# Editing a nanobody against a Pseudonocardiaceae acetyltransferase

Target, a ribosomal protein N-acetylase: MEPVEINAGEYYLRQLRADRLLDDRPALISAFADPLLRALGPDYAVDTLADADAYVRRRAEEWASDRRCSWAVAEPTTGELLGEVGLADLDLANGTADVTVWVAPARRRTGLASTVVDTAVRFGFGALDLREVACSHAADDAASRAVAQRCGFTPRDSDGNEVRWGRRPSGA

Starting nanobody (VHH): QLQLVESGGGLVQAGGSMRLSCAASGSIFGRRMGWHRQAPGKQRELVAAINRGNTYYDDSVKGRFTISRDNTKNTVYLQMNSLKVEDTAVYYCARYISFMGIHTYWGQGTQVTVSS

Here is the predicted structure of the unmutated complex.
Amino acid sequence: MEPVEINAGEYYLRQLRADRLLDDRPALISAFADPLLRALGPDYAVDTLADADAYVRRRAEEWASDRRCSWAVAEPTTGELLGEVGLADLDLANGTADVTVWVAPARRRTGLASTVVDTAVRFGFGALDLREVACSHAADDAASRAVAQRCGFTPRDSDGNEVRWGRRPSGA
Amino acid sequence: QLQLVESGGGLVQAGGSMRLSCAASGSIFGRRMGWHRQAPGKQRELVAAINRGNTYYDDSVKGRFTISRDNTKNTVYLQMNSLKVEDTAVYYCARYISFMGIHTYWGQGTQVTVSS
């Protein structure tokens, strides 16, 4: 599908970019220098401009192939990259996706994750006709639990180490 | 605690086939699971992933490798056909948690050696 940009009030949701007018690559390298983000897996091992370029290109290819809808979370006035939100593991045939979010270390105060998660989920329901959006987190991750609760997710299951949540469209 | 235990690795001749298994200590239903590999002197790379009805394959293994799962046994499989010497690596099972970033649980790995 073609990428869609979203005005989320205090935040602007756009494609990741790596061009002479707007270049997210230095900010991606800086964000993924954080030990917490780097520890999440090899997909977040973004050390060089080449790694960051591959990251930006992969996100665009995922949009085109209906595998994932990803948005850079940008400060509307400056274009500063504040994080990323996405509808991952997109399954348009069955109407499902998982929501993902990360926030740049300097912007981890409050409200950003909840605002952009809610925005992405509403896009999934309204524009993609998704039947359900899920998220899951480690059982001891209080920050993720709080965001899931604030965004109106309800518990689906737990295996002692992981909690899985779901959200359906209103009136479904 | 979630545990992932790989098995089925070993020595195989080029052109041969091998099936890796990953037994999970908890339910894998509705979870994104995958296989990564790390060859000597190289970084660990994603080989295949599966979630619900969606699969992903690295271009180097498309048409030769198949990821599948058995939810009743909580087991993920990697069927590897037409093996090449370049497929020699330690193969790791992974389970992904993907809400606020991607958090990955790793197995200990199983060695696959492809000889000419």

The site combines a largely hydrophobic pocket (target V99, V101, V117, C135, S144, V147) with acidic patches (target D89 and D98; D157, D159 and E162). The starting binder places F99 and M100 of CDR3 in the pocket, while its R31, R52 and R95 form salt bridges with the acids.

Every structure here is computed, and every statement about binding comes from a prediction rather than a measurement. Numbering is sequential along each chain, with no antibody scheme. Residues belong to the binder unless marked as the target's. Each design is compared with the parent sequence, the best one so far.

## Y56→N, G101→T, I102→V

With these edits, the binder is expected to bind more tightly. In CDR3, V102 rests on target L40, where isoleucine lay against target Y44, and T101 grazes target L40 and D141. In CDR2, N56 just reaches target R67, whereas tyrosine had no stable partner. These small changes do not single out a cause. All three edits pass into the parent sequence.

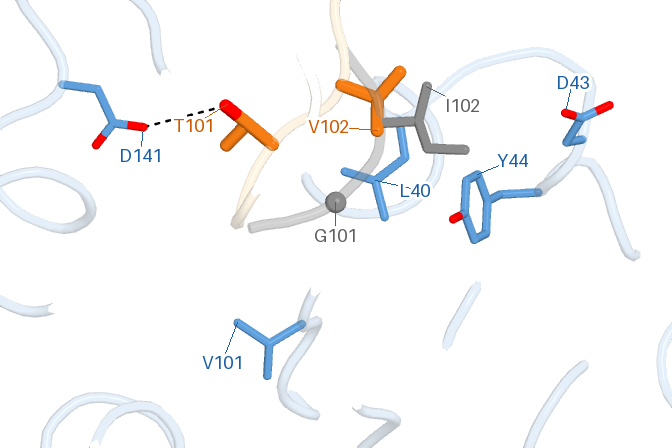
I102→V and G101→T near target L40, Y44 and D141, with old side chains gray, new ones orange and target residues blue. Throughout, dashed lines are the polar contacts of just the one model drawn; the text counts only contacts that most of the models share.

## N51→T, R95→L, I97→Q, F99→R

This design is predicted to be a large regression from the parent sequence. It has no reliable pose, so only the old contacts offer an explanation. R95 paired with target D159 and E162, I97 lay on target S136 and H137, and F99 filled the pocket. Removing salt bridges while offering a charge to a nonpolar pocket is probably costly.

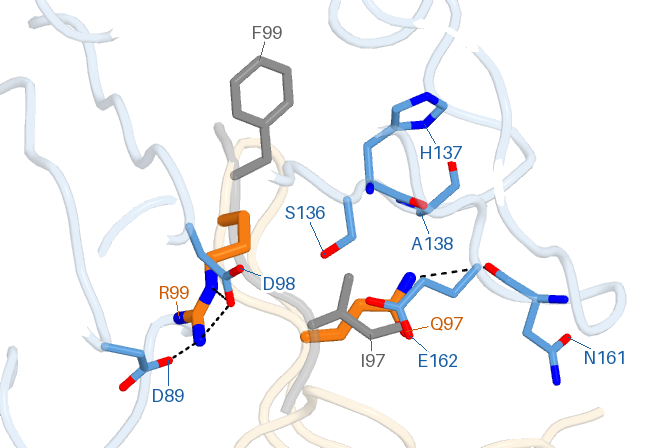
F99→R and I97→Q, with target D98, S136, H137 and E162.

## G30→D, N54→F, I97→L, V102→M

If these edits are introduced, predicted binding is about unchanged. L97 keeps the isoleucine's contacts and adds target A138, while M102 stays on target L40. F54 trades hydrogen bonds to the target backbone for packing against target R67 and D89, and the D30 backbone bonds to target R164. Gains and losses may cancel, and the parent sequence stays.

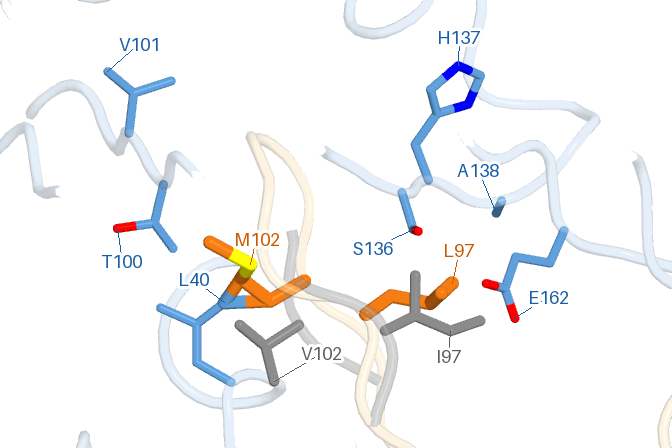
I97→L and V102→M, with target L40, H137, A138 and E162.

## N51→R, R52→H, F99→Q, M100→Y

Carrying these edits, the binder forms a modelled interaction far weaker than that of the parent sequence. No dependable pose emerges. N51 and R52 both engaged target D98, while F99 and M100 shared the pocket. Disturbing polar contacts in CDR2 and nonpolar packing in CDR3 together likely leaves too little to hold the binder.

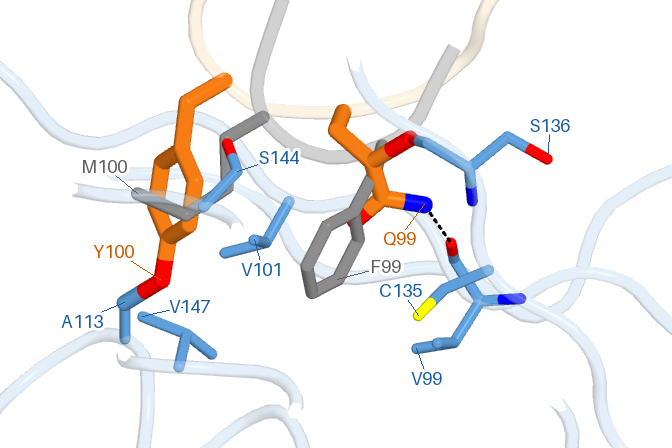
F99→Q and M100→Y, with target V99, V101, C135 and V147.

## N56→Y, I97→V, S98→I, V102→G

With this set, the binder is expected to bind about as tightly as the parent sequence. V97 retains the isoleucine's partners. G102 gives up packing on target L40, but I98 now meets target L40 and T100, perhaps compensating. A new salt bridge from R32 to target D43 accompanies these changes. None of the edits is kept.

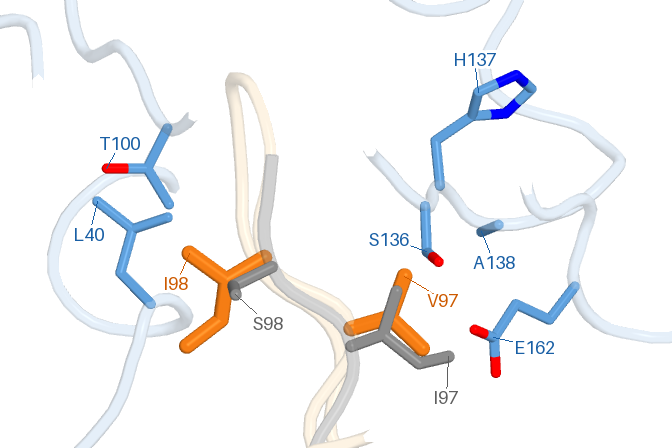
I97→V and S98→I, with target L40, T100, H137 and E162.

## G53→A, I97→V, S98→I

The prediction here is a regression from the parent sequence. A53 only brushes target D91, and I98 makes glancing contacts this time. N51 loses its hydrogen bond to target D98, and N54 its bond to the target L90 backbone, which may explain the decline. The same edits at 97 and 98 were tolerated in the previous design, so the combination seems to matter.

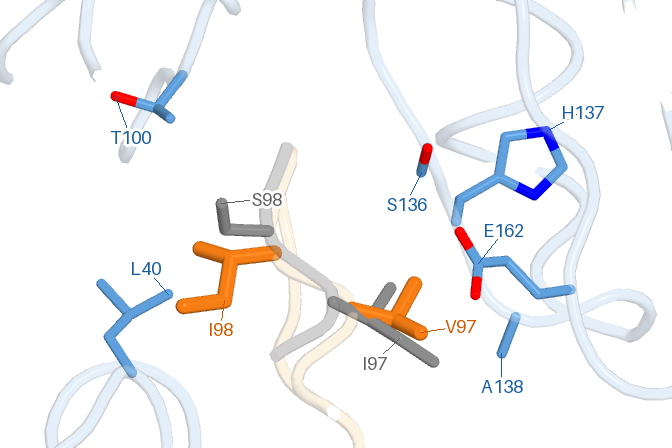
I97→V and S98→I beside target L40, T100, S136 and A138.

## N51→H, N54→R, M100→F

If these edits are made, the computed verdict is impaired binding. F100 reaches further than methionine, adding target V103, A113 and A143. However, H51 and R54 lose the asparagines' hydrogen bonds to target D89, L90 and D98. Wider contact in the pocket apparently does not make up for a loosened CDR2.

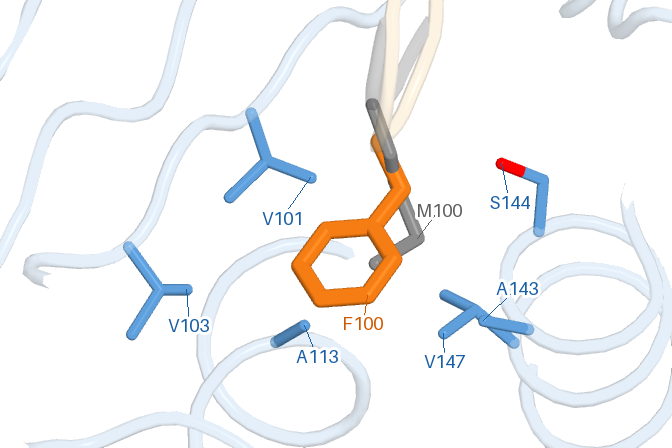
M100→F among target V101, V103, A113, A143 and V147.

## G30→R, R31→Y, N51→D, I97→F

Carrying this set, the binder has a weaker predicted interaction than the parent sequence. R30 sits near target R164 and D51 near target D89, both probably repulsive pairings. Y31 hydrogen-bonds to target E162 but cannot replace the arginine's salt bridges. F97 adds contact with target A138, while the pose shifts and R52 loses its bridge to target D98.

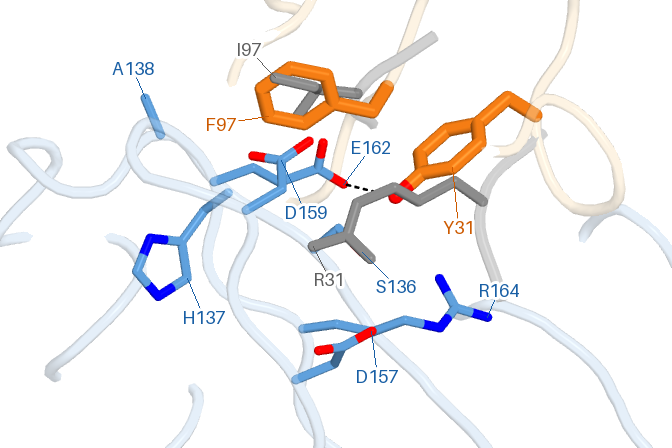
I97→F and R31→Y, with target H137, D157, E162 and R164.

## N51→R, R52→Q, F99→R, M100→Q

With these edits, the binder is expected to bind far less tightly. It cannot be placed on the target with confidence. Charged or polar side chains replace both pocket residues, and Q52 lacks the charge that paired with target D98. The target's valine-rich pocket probably offers little in return for stripping water from R99 and Q100.

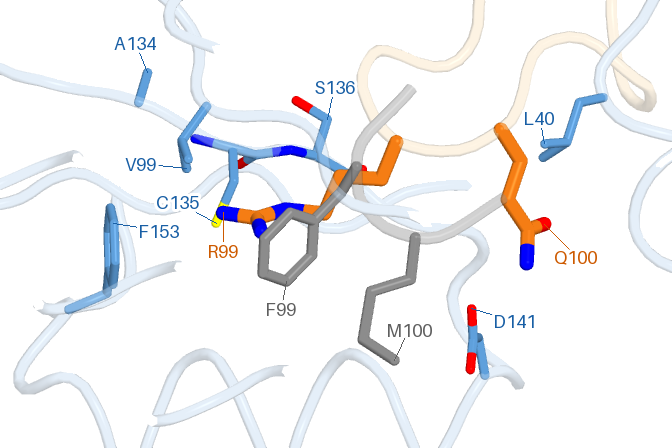
F99→R and M100→Q laid onto the parent sequence's pose, with target V99, C135, S136 and D141.

## R32→Y, N51→R, F99→Y

This combination is computed as a large regression from the parent sequence. Its pose is uncertain. The edits remove side chains that held target D89, R32 by a salt bridge and N51 by a hydrogen bond. Y99 keeps an aromatic ring, but its hydroxyl may suit the pocket poorly. These effects cannot be separated.

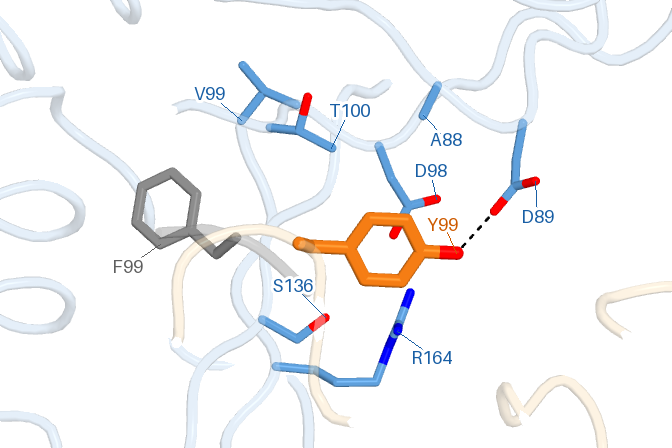
F99→Y, with target D98, V99, T100 and S136.

## R32→Y, F99→N, V102→L

If these edits are introduced, the predicted verdict is severe impairment. There is no trustworthy pose to inspect. V102→L is conservative, and a design with methionine there was tolerated. Likelier causes are the exchange of the F99 ring for a small amide and the loss of the R32 bridge to target D89.

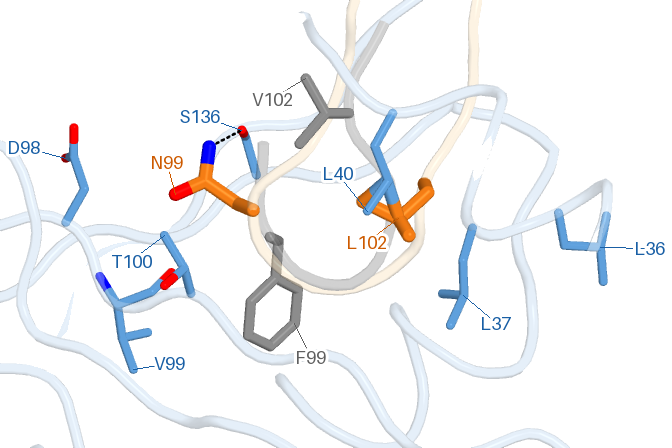
F99→N and V102→L, with target L36, L40, V99 and T100.

## G30→D, N51→A, G53→A, S98→I

Carrying these edits, the binder forms a predicted interaction far stronger than that of the parent sequence. A51 gives up the asparagine's hydrogen bonds but still lies against target D89, which now bonds to the backbones of R52 and A53. A53 also meets target D91, while D30 only skims target R164. I98 settles on target P42 and Y44, and framework residues R44 and L46 reach target L40 and P42.

A smaller residue at 51 may let the CDR2 backbone approach target D89. It is the only edit not seen in an earlier design, but it is not tested alone, so the credit belongs to the set. All four edits enter the parent sequence.

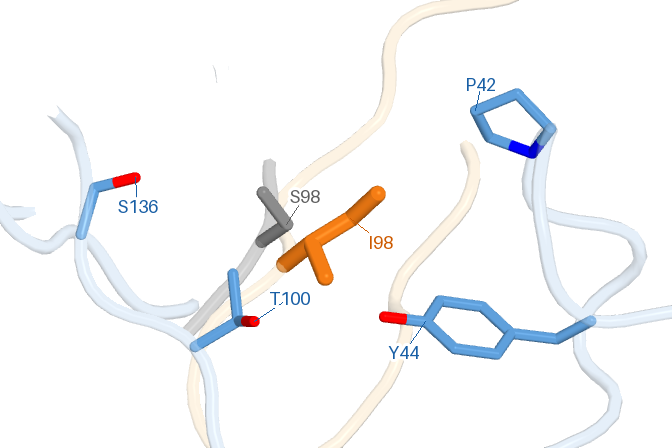
S98→I, with target P42, Y44, T100 and S136.

## I97→K, F99→V, T104→Y

With these edits, the binder is expected to bind much less tightly than the new parent sequence. No clear binding mode is found. Valine is probably too short to fill the pocket as F99 did. Lysine puts a charge where I97 lay on target H137, A138 and E162, and tyrosine replaces a threonine bonded to the target A39 backbone.

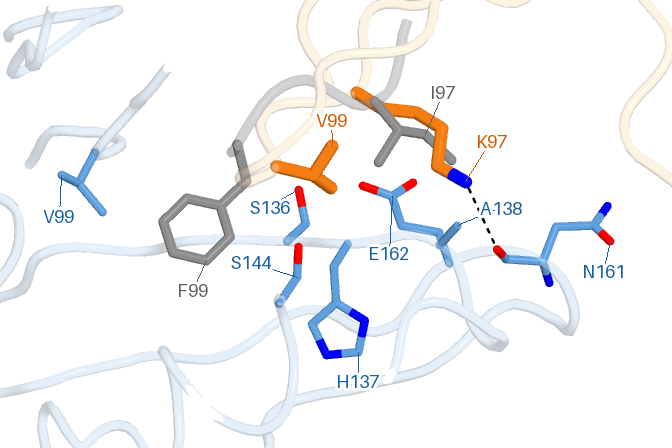
F99→V and I97→K, with target V99, H137, S144 and E162.

## N54→H, Y96→L, I97→S, M100→E

The modelled result is a steep regression from the parent sequence. The pose is unreliable even though F99 remains. N54 bonded to target R67, D89 and L90, Y96 covered target G41 and P42, and I97 and M100 supplied nonpolar packing. Glutamate is probably a poor match for target V101 and V147, and F99 appears insufficient without its supporting contacts.

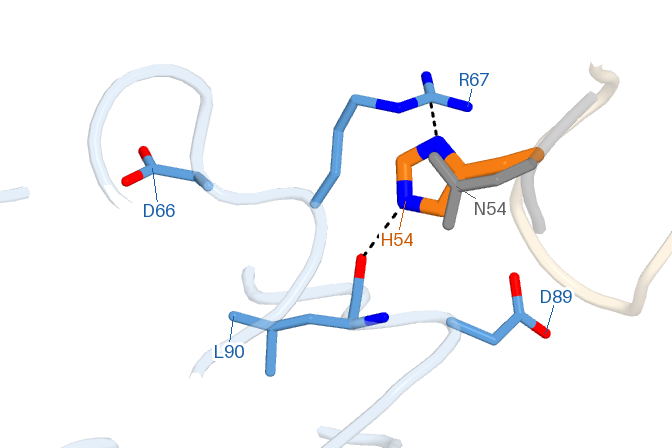
N54→H, with target D66, R67, D89 and L90.

## A51→N, V102→G, H103→K

If these edits are made, binding is predicted to be greatly impaired. N51 regains a hydrogen bond to target D89, but R52 loses both its backbone bond there and its bridge to target D98. G102 loses the valine's packing on target A39 and Y44 and its backbone bond with target L36. K103 makes only faint contacts. Glycine at 102 was tolerated in an earlier background, so any cost there seems to depend on context.

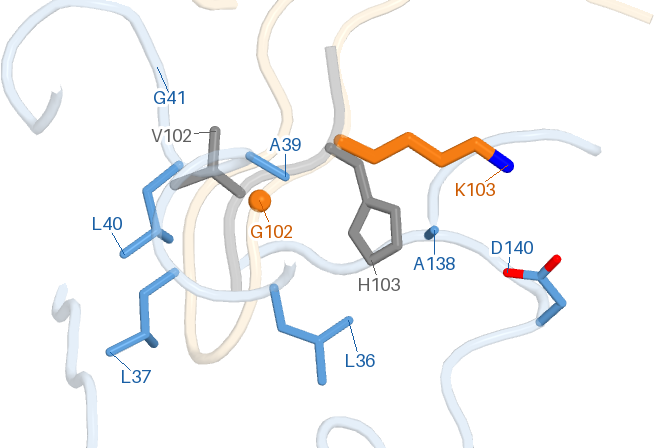
V102→G and H103→K, with target L36, A39, L40 and D140.

## R31→H, N54→Q, F99→V

Carrying this set, the binder has a computed interaction much weaker than that of the parent sequence. No pose is convincing. Mostly neutral histidine is unlikely to replace the R31 bridges to target D157, D159 and E162. The longer glutamine may disrupt the N54 hydrogen bonds, and valine again removes the ring from the pocket.

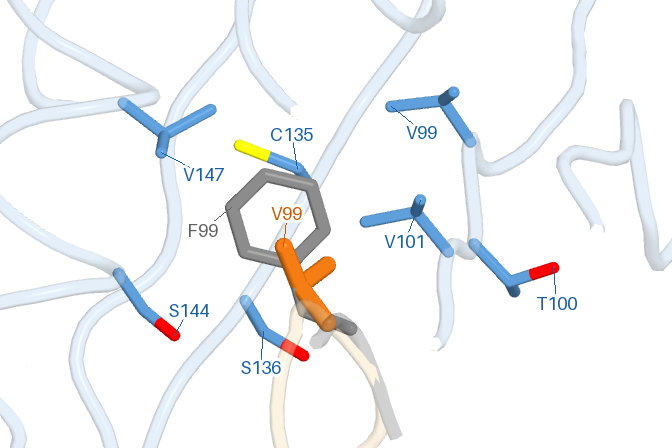
F99→V, with target V99, V101, C135 and V147.

## The resulting sequence

The best design overall carries G30→D, N51→A, G53→A, Y56→N, S98→I, G101→T and I102→V. It is predicted to bind far better than the starting nanobody, with a confidently modelled interface.

Sequence: QLQLVESGGGLVQAGGSMRLSCAASGSIFDRRMGWHRQAPGKQRELVAAIARANTNYDDSVKGRFTISRDNTKNTVYLQMNSLKVEDTAVYYCARYIIFMTVHTYWGQGTQVTVSS

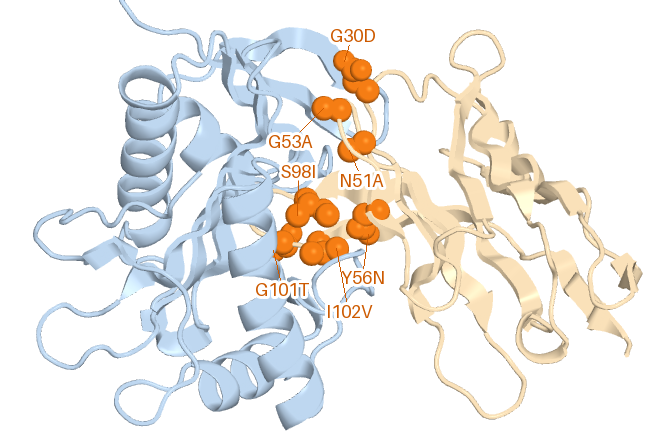
The whole final complex, with the target pale blue, the binder pale orange and side chains that differ from the start as orange spheres.

## What this target wants from a binder

The predictions favor a hydrophobic CDR3 built around F99, whose ring fills the pocket while its backbone pairs with target V101. Every design replacing it fares far worse, although each also carries other edits. Beside it, they favor methionine at 100 and an aliphatic residue at 97, where leucine and valine appear tolerated. Y96, I98 and V102 extend the packing across the target segment from A39 to Y44.

In CDR2, the favored arrangement has alanines at 51 and 53, backbone hydrogen bonds to target D89, and N54 linking target R67, D89 and L90. Arginines at 31, 52 and 95 complement the target's acidic patches.

The predictions disfavor combinations that put polar, charged or undersized side chains in the pocket, place bulky or acidic residues at 51, or remove those arginines. Extra packing at one position is best judged by whether the hydrogen bonds and salt bridges elsewhere survive.